User: The target is a DUF3509 domain-containing protein from Pseudomonas.

Target sequence: MNTYLAQLAVEVAERYVIQTERHAEGLSISCRDLKGNLVASRILTAKQLRNASLVSLVMADLKSVLLAPQPLPPITPLPESLHPSAS

Starting nanobody, numbered sequentially along the chain: QVQLVESGGGSVQAGGSLRLSCAASGYTSSIYSVAWFRQAPGKGDERVAVIYTKTGTTNYADSVKGRFTISQDNAKNTVYLQMNSLKPEDTALYYCASTDDENPGMGKQNWGQGTQVTVSS

In silico complex, binder last:
């Protein structure tokens, strides 16, 4: 997990910064453009993190989105799910 | 947060049918779309079907078009994948995933744990 995300962070560094937050309930992945705007987000529960096939799918999907030719636009934050105070 | 649980997988002979279910719980009113993916060794990941739950619009991969049907039952917060005329090539681990926002970067935010489908020749 950490090695995959570290490699992806290098691959996309010209356009995005990847931030992860680990906690007892799982893993949050936030991707921001170079101005700091959130452009992508993924959440995996602790149970999901133990499922290697699922983790592979989620990481491949995220990579495909971040490496797409068109840069991602900033996300409009939702009040309860995508804007934790931890940012 | 949305939780998704897949069920309905199993073993069938080629030409048979299975119906997969993806039951959603939690903040289900936020769900924008639900998709089914499959993963098989050596074949990579494939999105086989998607339904946009607010409009009912559906889309299918060419490999399953005409054989699979995605549908929803909003009263049960459940999305179904009816799989007919199954082939050995359909053998895979099937996952459902939801998108909680129409923004492209939100992608698949919630994933189920997967259900195995095995099709014998």
């Amino acid at each position: 997990m950490n090695t995959y995300l570290a490699q992806l962070a290098v691959e996309v560094a010209e356009r995005y910064v990847i931030q992860t937050e680990r906690h007892a309930e799982g893993l949050s992945i936030s991707c921001r453009d170079l101005k700091g705007n959130l452009v992508a987000s993924r959440i995996l529960t602790a149970k999901q993190l133990r499922n290697a096939s699922l983790v592979s799918l989620v990481m491949a999907d995220l990579k495909s989105v971040l490496l797409a030719p068109q840069p991602l636009p900033p996300i409009t934050p939702l009040p309860e799910s995508l804007h934790p105070s931890a940012s | 947060q949305v939780q998704l649980v897949e069920s309905g997988g199993g073993s069938v002979q080629a030409g048979g049918s299975l119906r997969l279910s993806c039951a959603a719980s939690g903040y289900t009113s936020s769900i924008y779309s639900v998709a089914w993916f499959r993963q098989a060794p050596g074949k990579g990941d494939e999105r086989v079907a998607v339904i946009y739950t607010k409009t009912g619009t559906t889309n299918y991969a060419d490999s399953v078009k005409g054989r699979f049907t995605i549908s929803q039952d909003n009263a049960k917060n459940t999305v179904y994948l009816q799989m007919n005329s199954l082939k050995p090539e359909d053998t895979a681990l099937y996952y459902c995933a939801s998108t909680d926002d129409e923004n492209p970067g939100m992608g698949k935010q919630n994933w189920g744990q997967g259900t195995q489908v095995t099709v014998s020749s």

Advisor: All structures and binding outcomes here are computed predictions rather than measurements.

User: What does M106R in the binder's CDR3 do?

Advisor: It is expected to enhance affinity. Met106 only rests against the target's Ile75. Arginine keeps that contact, adds packing with Pro73 and hydrogen bonds to its backbone, which methionine's side chain cannot do. Nearby, the binder's Gly107 and Gln109 gain backbone hydrogen bonds to the target's Arg42 and Ser41. This variant becomes the template.

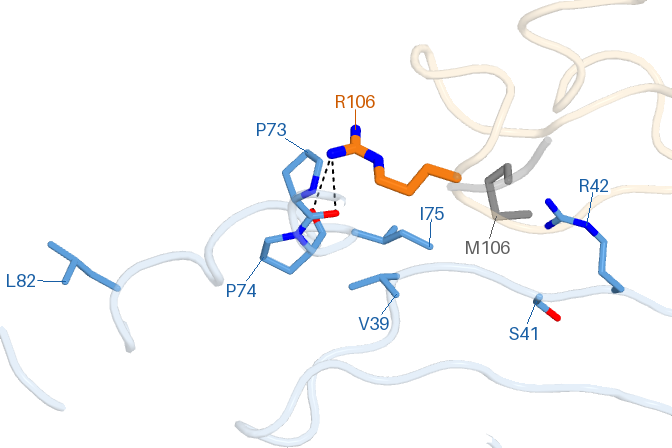
M106R, with the old side chain in gray, the new one in orange, and target residues including Pro73 and Ile75 in blue. The close-ups each come from a single predicted structure, whose polar contacts are dashed; only those that persist from model to model count as bonds in the text.

User: And R106F?

Advisor: Predicted binding is reduced, and the binder can no longer be placed reliably. Phenylalanine is hydrophobic enough for the target's Pro73 and Ile75, but a rigid ring without arginine's hydrogen bond may fit poorly. Arg106 stays.

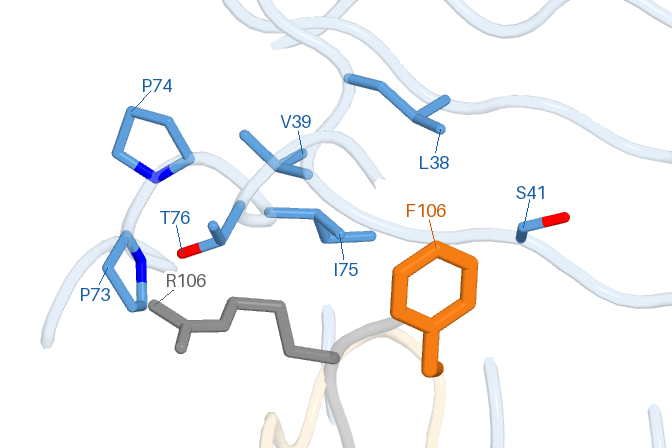
R106F near the target's Val39, Pro73 and Ile75.

User: What about G107E, next door?

Advisor: The modelled interface deteriorates sharply, leaving no dependable pose. The binder's Gly107 uses its backbone to bond with the target's Ser41 and Arg42. Glutamate might seem a natural partner for that arginine, but so close an approach probably leaves little room for a side chain. The edit is dropped.

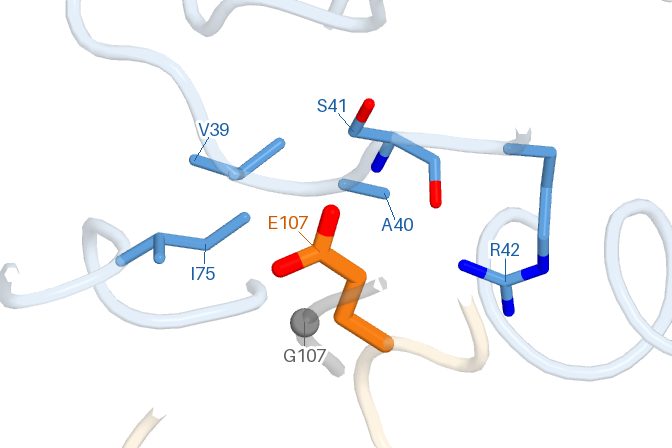
G107E beside the target's Ser41 and Arg42.

User: How does T55S/N103L/K108Y/Q109R fare?

Advisor: Predicted binding is improved, with a shift in pose. In CDR3, Leu103 packs against the target's Ile75, where asparagine had no lasting contact. Position 108 trades lysine's contact with the target's Ile43 for tyrosine packing and a backbone hydrogen bond to Asp61. Arg109 hydrogen bonds to the target's Ser41, though it brings a like charge near Arg42, which glutamine had bonded to. Position 55 in CDR2 stays off the target. No single edit can take the credit, and all four enter the template.

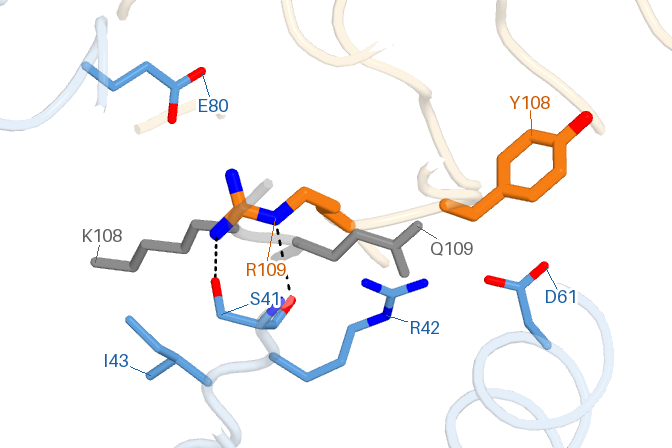
K108Y and Q109R among the target's Ser41, Arg42, Ile43 and Asp61.

User: What happens with Y27H/S29D/D100N/L103V?

Advisor: This set is expected to reduce affinity. In CDR3, the shorter Val103 gives up leucine's packing with the target's Ile75 and only grazes Pro73, while Asn100 brushes Leu78. CDR1 positions 27 and 29 have marginal contact at most, before and after. The binder's Tyr95 also loses its hold on the target's Ser53. Lost packing is a plausible cause, but the edits cannot be separated, and none is kept.

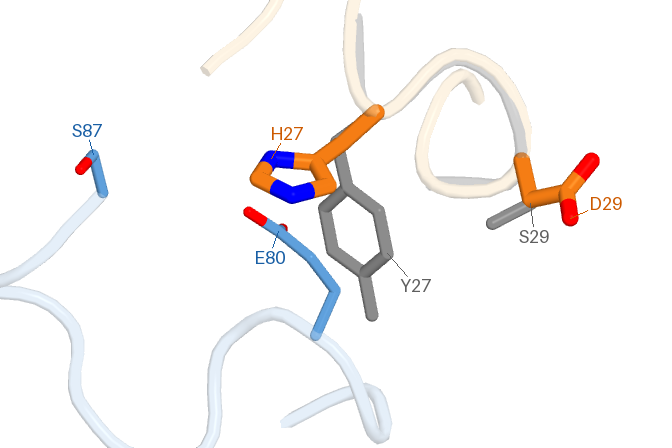
Y27H and S29D near the target's Glu80 and Ser87, with the old binder overlaid on the new pose.

User: R106K keeps the positive charge. What is the result?

Advisor: Predicted binding is greatly reduced, with no trustworthy pose. The template's Arg106 hydrogen bonds to the backbones of the target's Val39 and Pro73 and lies against Leu72 and Pro73. Charge alone appears insufficient: lysine lacks the broad guanidinium group that can bridge several backbone oxygens. Arginine remains.

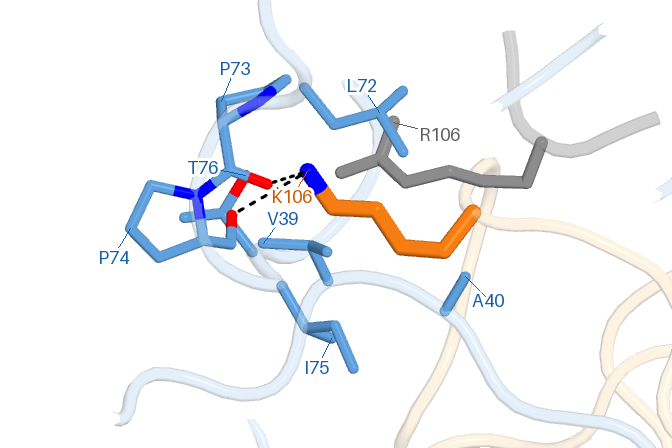
R106K near the target's Val39, Leu72 and Pro73.

User: And an uncharged side chain at 107, G107V?

Advisor: It is expected to reduce affinity severely, and no pose is convincing. The binder's Gly107 now only skims the target's Arg42, Asp61 and Val65. Branched valine may crowd that space or prevent a turn that needs glycine's flexibility. The template keeps glycine.

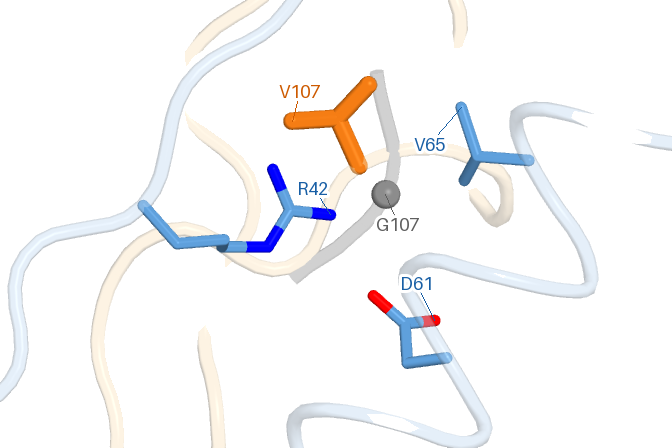
G107V overlaid on the template's pose, near the target's Arg42, Asp61 and Val65.

User: What does T99S do, earlier in CDR3?

Advisor: The modelled interface improves markedly. Neither threonine nor serine holds a contact with the target, but the pose shifts. The binder's Leu103 now packs against the target's Leu38 and Val39, and its Gln39 gains a hydrogen bond to the Ser53 backbone. Its Tyr95 lets go of Ser53, and Tyr108 stops packing against Asp61. Removing a methyl group may let the loop settle differently. This is the new template.

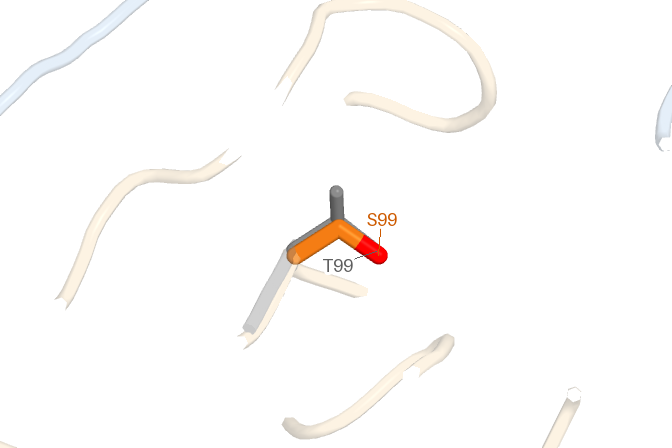
T99S, with the old binder overlaid on the new pose and no target residue close enough to draw.

User: How about Y52K in CDR2?

Advisor: Predicted binding is reduced. Neither residue engages the target steadily, yet the binder's Arg109 loses its hydrogen bond to the target's Ser41. The contacts do not explain that link. Tyr52 stays.

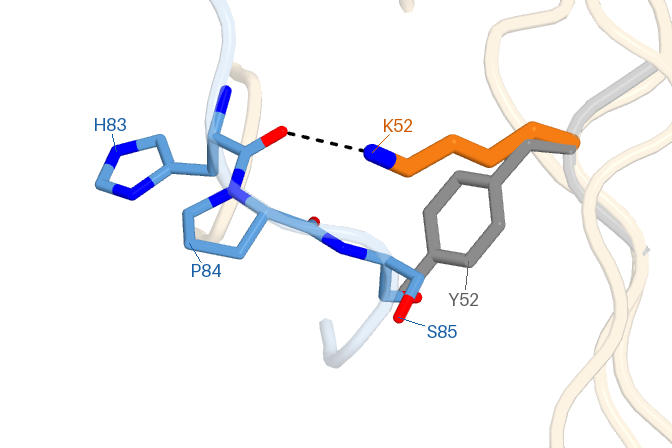
Y52K near the target's His83, Pro84 and Ser85, with the old binder overlaid on the new pose.

User: What comes of Y108N?

Advisor: A large reduction in affinity is expected. The binder's Tyr108 bonds through its backbone to the target's Arg42 and Asp61, whereas asparagine bonds to Ser41. The pose moves, and the binder's Leu103 leaves the target's Leu38, Val39 and Ala40. The larger side chain may help hold CDR3 in position, so tyrosine is retained.

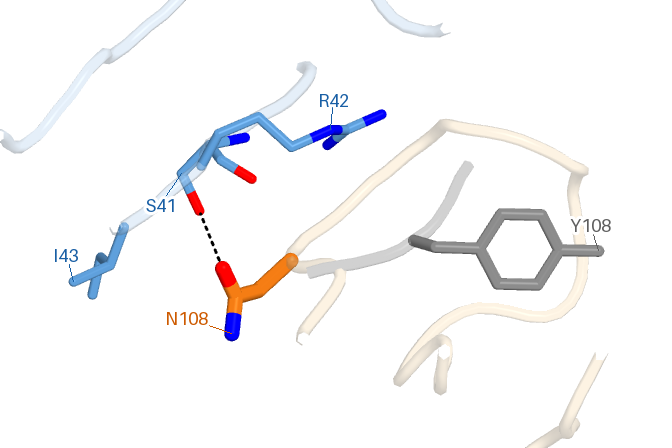
Y108N by the target's Ser41, Arg42 and Ile43, with the old binder overlaid on the new pose.

User: Y32F removes just a hydroxyl from CDR1. Does that matter?

Advisor: Yes, the modelled interface deteriorates substantially. Position 32 has no stable target contact either way, but the binder's Leu103 loses the target's Leu38 and Val39. The hydroxyl may support CDR3 from within the nanobody, though the contacts cannot establish that. The edit is discarded.

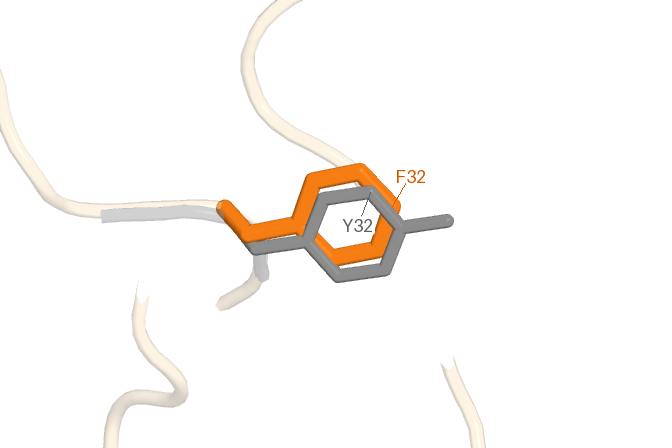
Y32F, with the old binder overlaid on the new pose and no target residue within drawing range.

User: And G107Y?

Advisor: Predicted binding is strongly reduced, again without a reliable pose. A bulky ring replaces glycine's light contact with the target's Arg42, Asp61 and Val65. Acidic, branched and aromatic replacements all fare alike, suggesting a need for glycine's small size or backbone freedom. Gly107 stays.

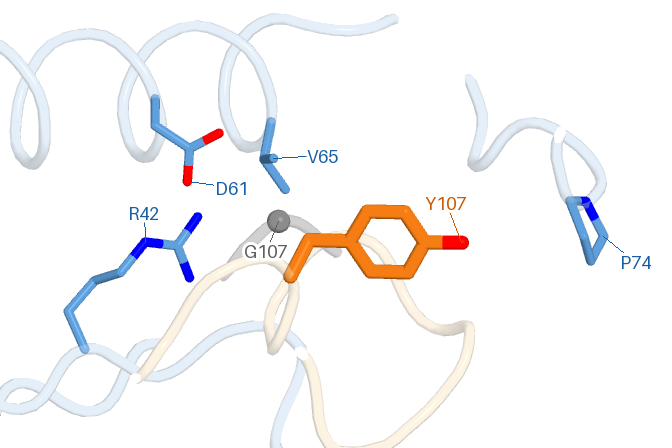
G107Y overlaid on the template's pose, near the target's Arg42, Asp61 and Val65.

User: What about Y32H/Y52F/G105L/R106G?

Advisor: Together they are expected to reduce affinity considerably. Unlike the glycine it replaces, Leu105 packs against the target's Tyr16, Val39 and Val65 and pairs with the Val39 backbone. But Gly106 merely brushes Val39, Arg42 and Val65, surrendering arginine's bonds and packing. Positions 32 and 52 remain out of contact. Losing Arg106 or Tyr32 could outweigh the new packing, and leucine's own effect is unknown. The template stands.

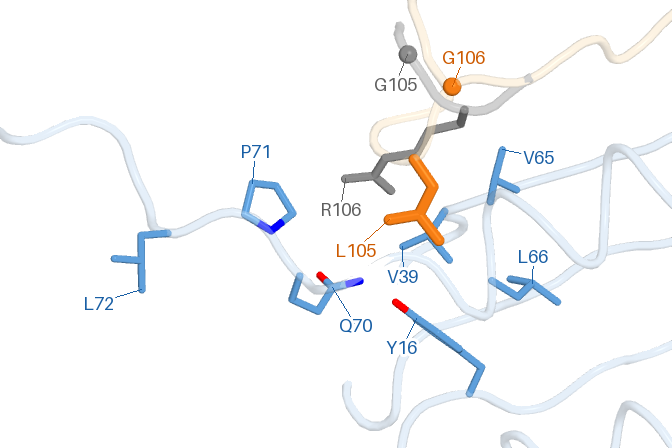
G105L and R106G near the target's Tyr16, Val39 and Val65.

User: How does N59F in CDR2 turn out?

Advisor: The modelled interface deteriorates badly. Neither side chain has a persistent target contact, although the binder's Arg106 stops packing against the target's Val39. The contacts leave so large an effect unexplained. Asn59 is kept.

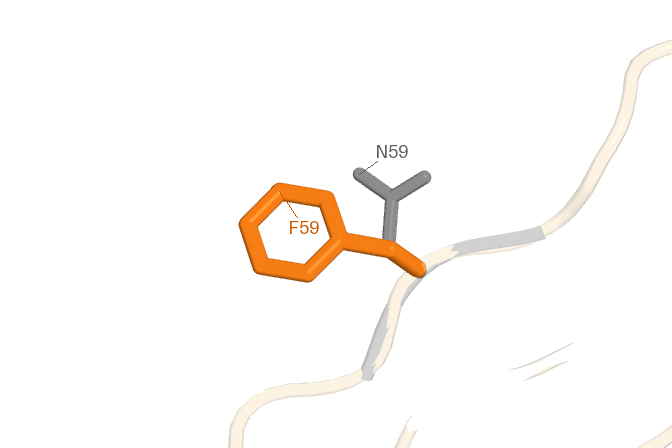
N59F, with the old binder overlaid on the new pose and no target residue near enough to show.

User: And its neighbor, T58A?

Advisor: Predicted binding is essentially unchanged. Neither threonine nor alanine engages the target, so this side chain seems to matter little. The template keeps Thr58.

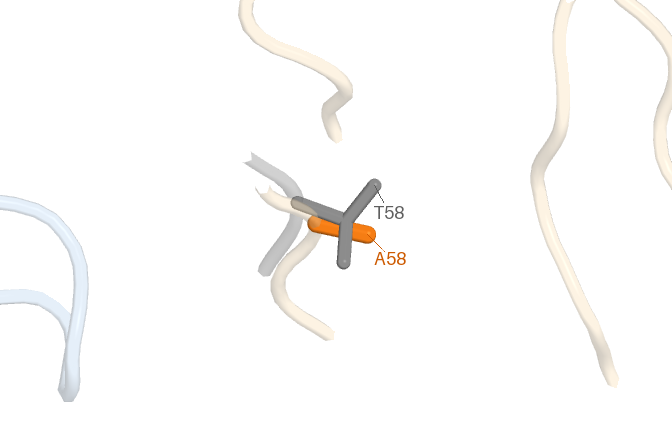
T58A, with no target residue close enough to draw.

User: What does Y52F/T57D/L103F/R109G do?

Advisor: Predicted binding is much reduced, and the pose shifts. Phe103 lies against the target's Ile75, abandoning leucine's place along Leu38 to Ser41. Gly109 only grazes the target's Arg42, losing arginine's bonds and packing with Ser41 and Ile43. CDR2 positions 52 and 57 make no steady contact before or after. Releasing the target's strand at two points is a likely cause, though neither edit is isolated. None is carried forward.

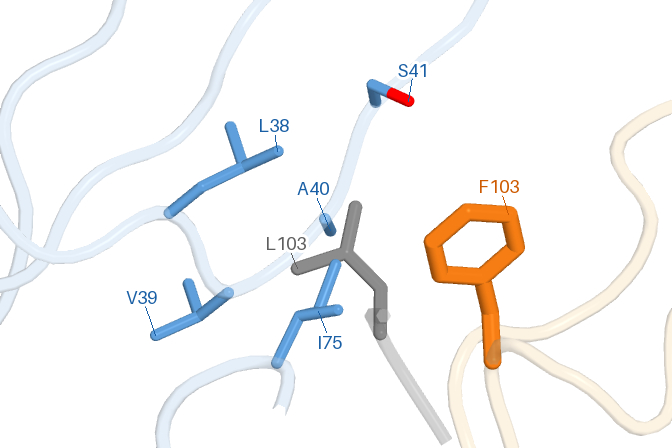
L103F near the target's Leu38, Val39, Ala40, Ser41 and Ile75.

User: Which design is best overall?

Advisor: The template carrying T55S/T99S/N103L/M106R/K108Y/Q109R. Its predicted binding is greatly improved over the start, and its interface is modelled with confidence.

Final sequence: QVQLVESGGGSVQAGGSLRLSCAASGYTSSIYSVAWFRQAPGKGDERVAVIYTKSGTTNYADSVKGRFTISQDNAKNTVYLQMNSLKPEDTALYYCASSDDELPGRGYRNWGQGTQVTVSS

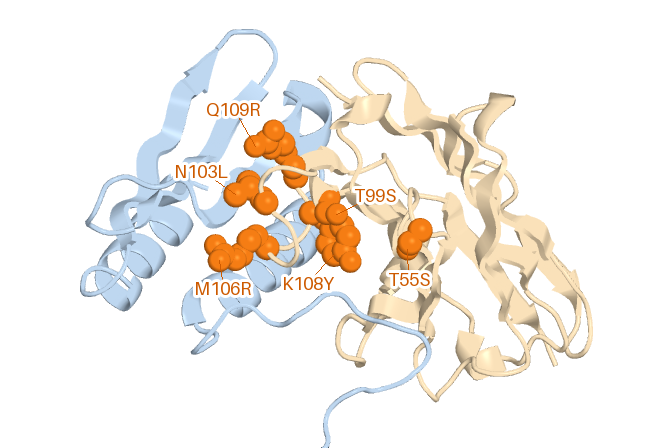
The final complex, with the target in pale blue, the binder in pale orange and side chains that differ from the start as orange spheres.

User: What does this target want from a binder?

Advisor: The predictions favor gripping two surfaces. On the target's helices, the binder's framework supplies mostly aromatic packing: Phe37, Tyr95 and Trp111, joined by Asp45, cover Leu57, with Trp111 also reaching Leu54, Val58 and Asp61. The binder's Gln39 hydrogen bonds to the target's Ser53, and the backbones of Trp111 and Gly112 bond to Gln48. These framework roles rest on contacts alone, as no variant edits them.

Along the target's Leu38 to Ile43, the predictions favor a CDR3 with aliphatic leucine at 103, arginine at 106 to bond with the Val39 backbone, glycine at 107, tyrosine at 108 and arginine at 109 against Ser41 and Ile43. Support for 103 and 109 comes only from contacts and combined edits. Behind the interface, the models prefer the binder's Ser99, Tyr32, Tyr52 and Asn59.

They disfavor side chains at 107, lysine or phenylalanine at 106, asparagine at 108, and edits that draw Leu103 off the target's strand, even from positions that never touch the target.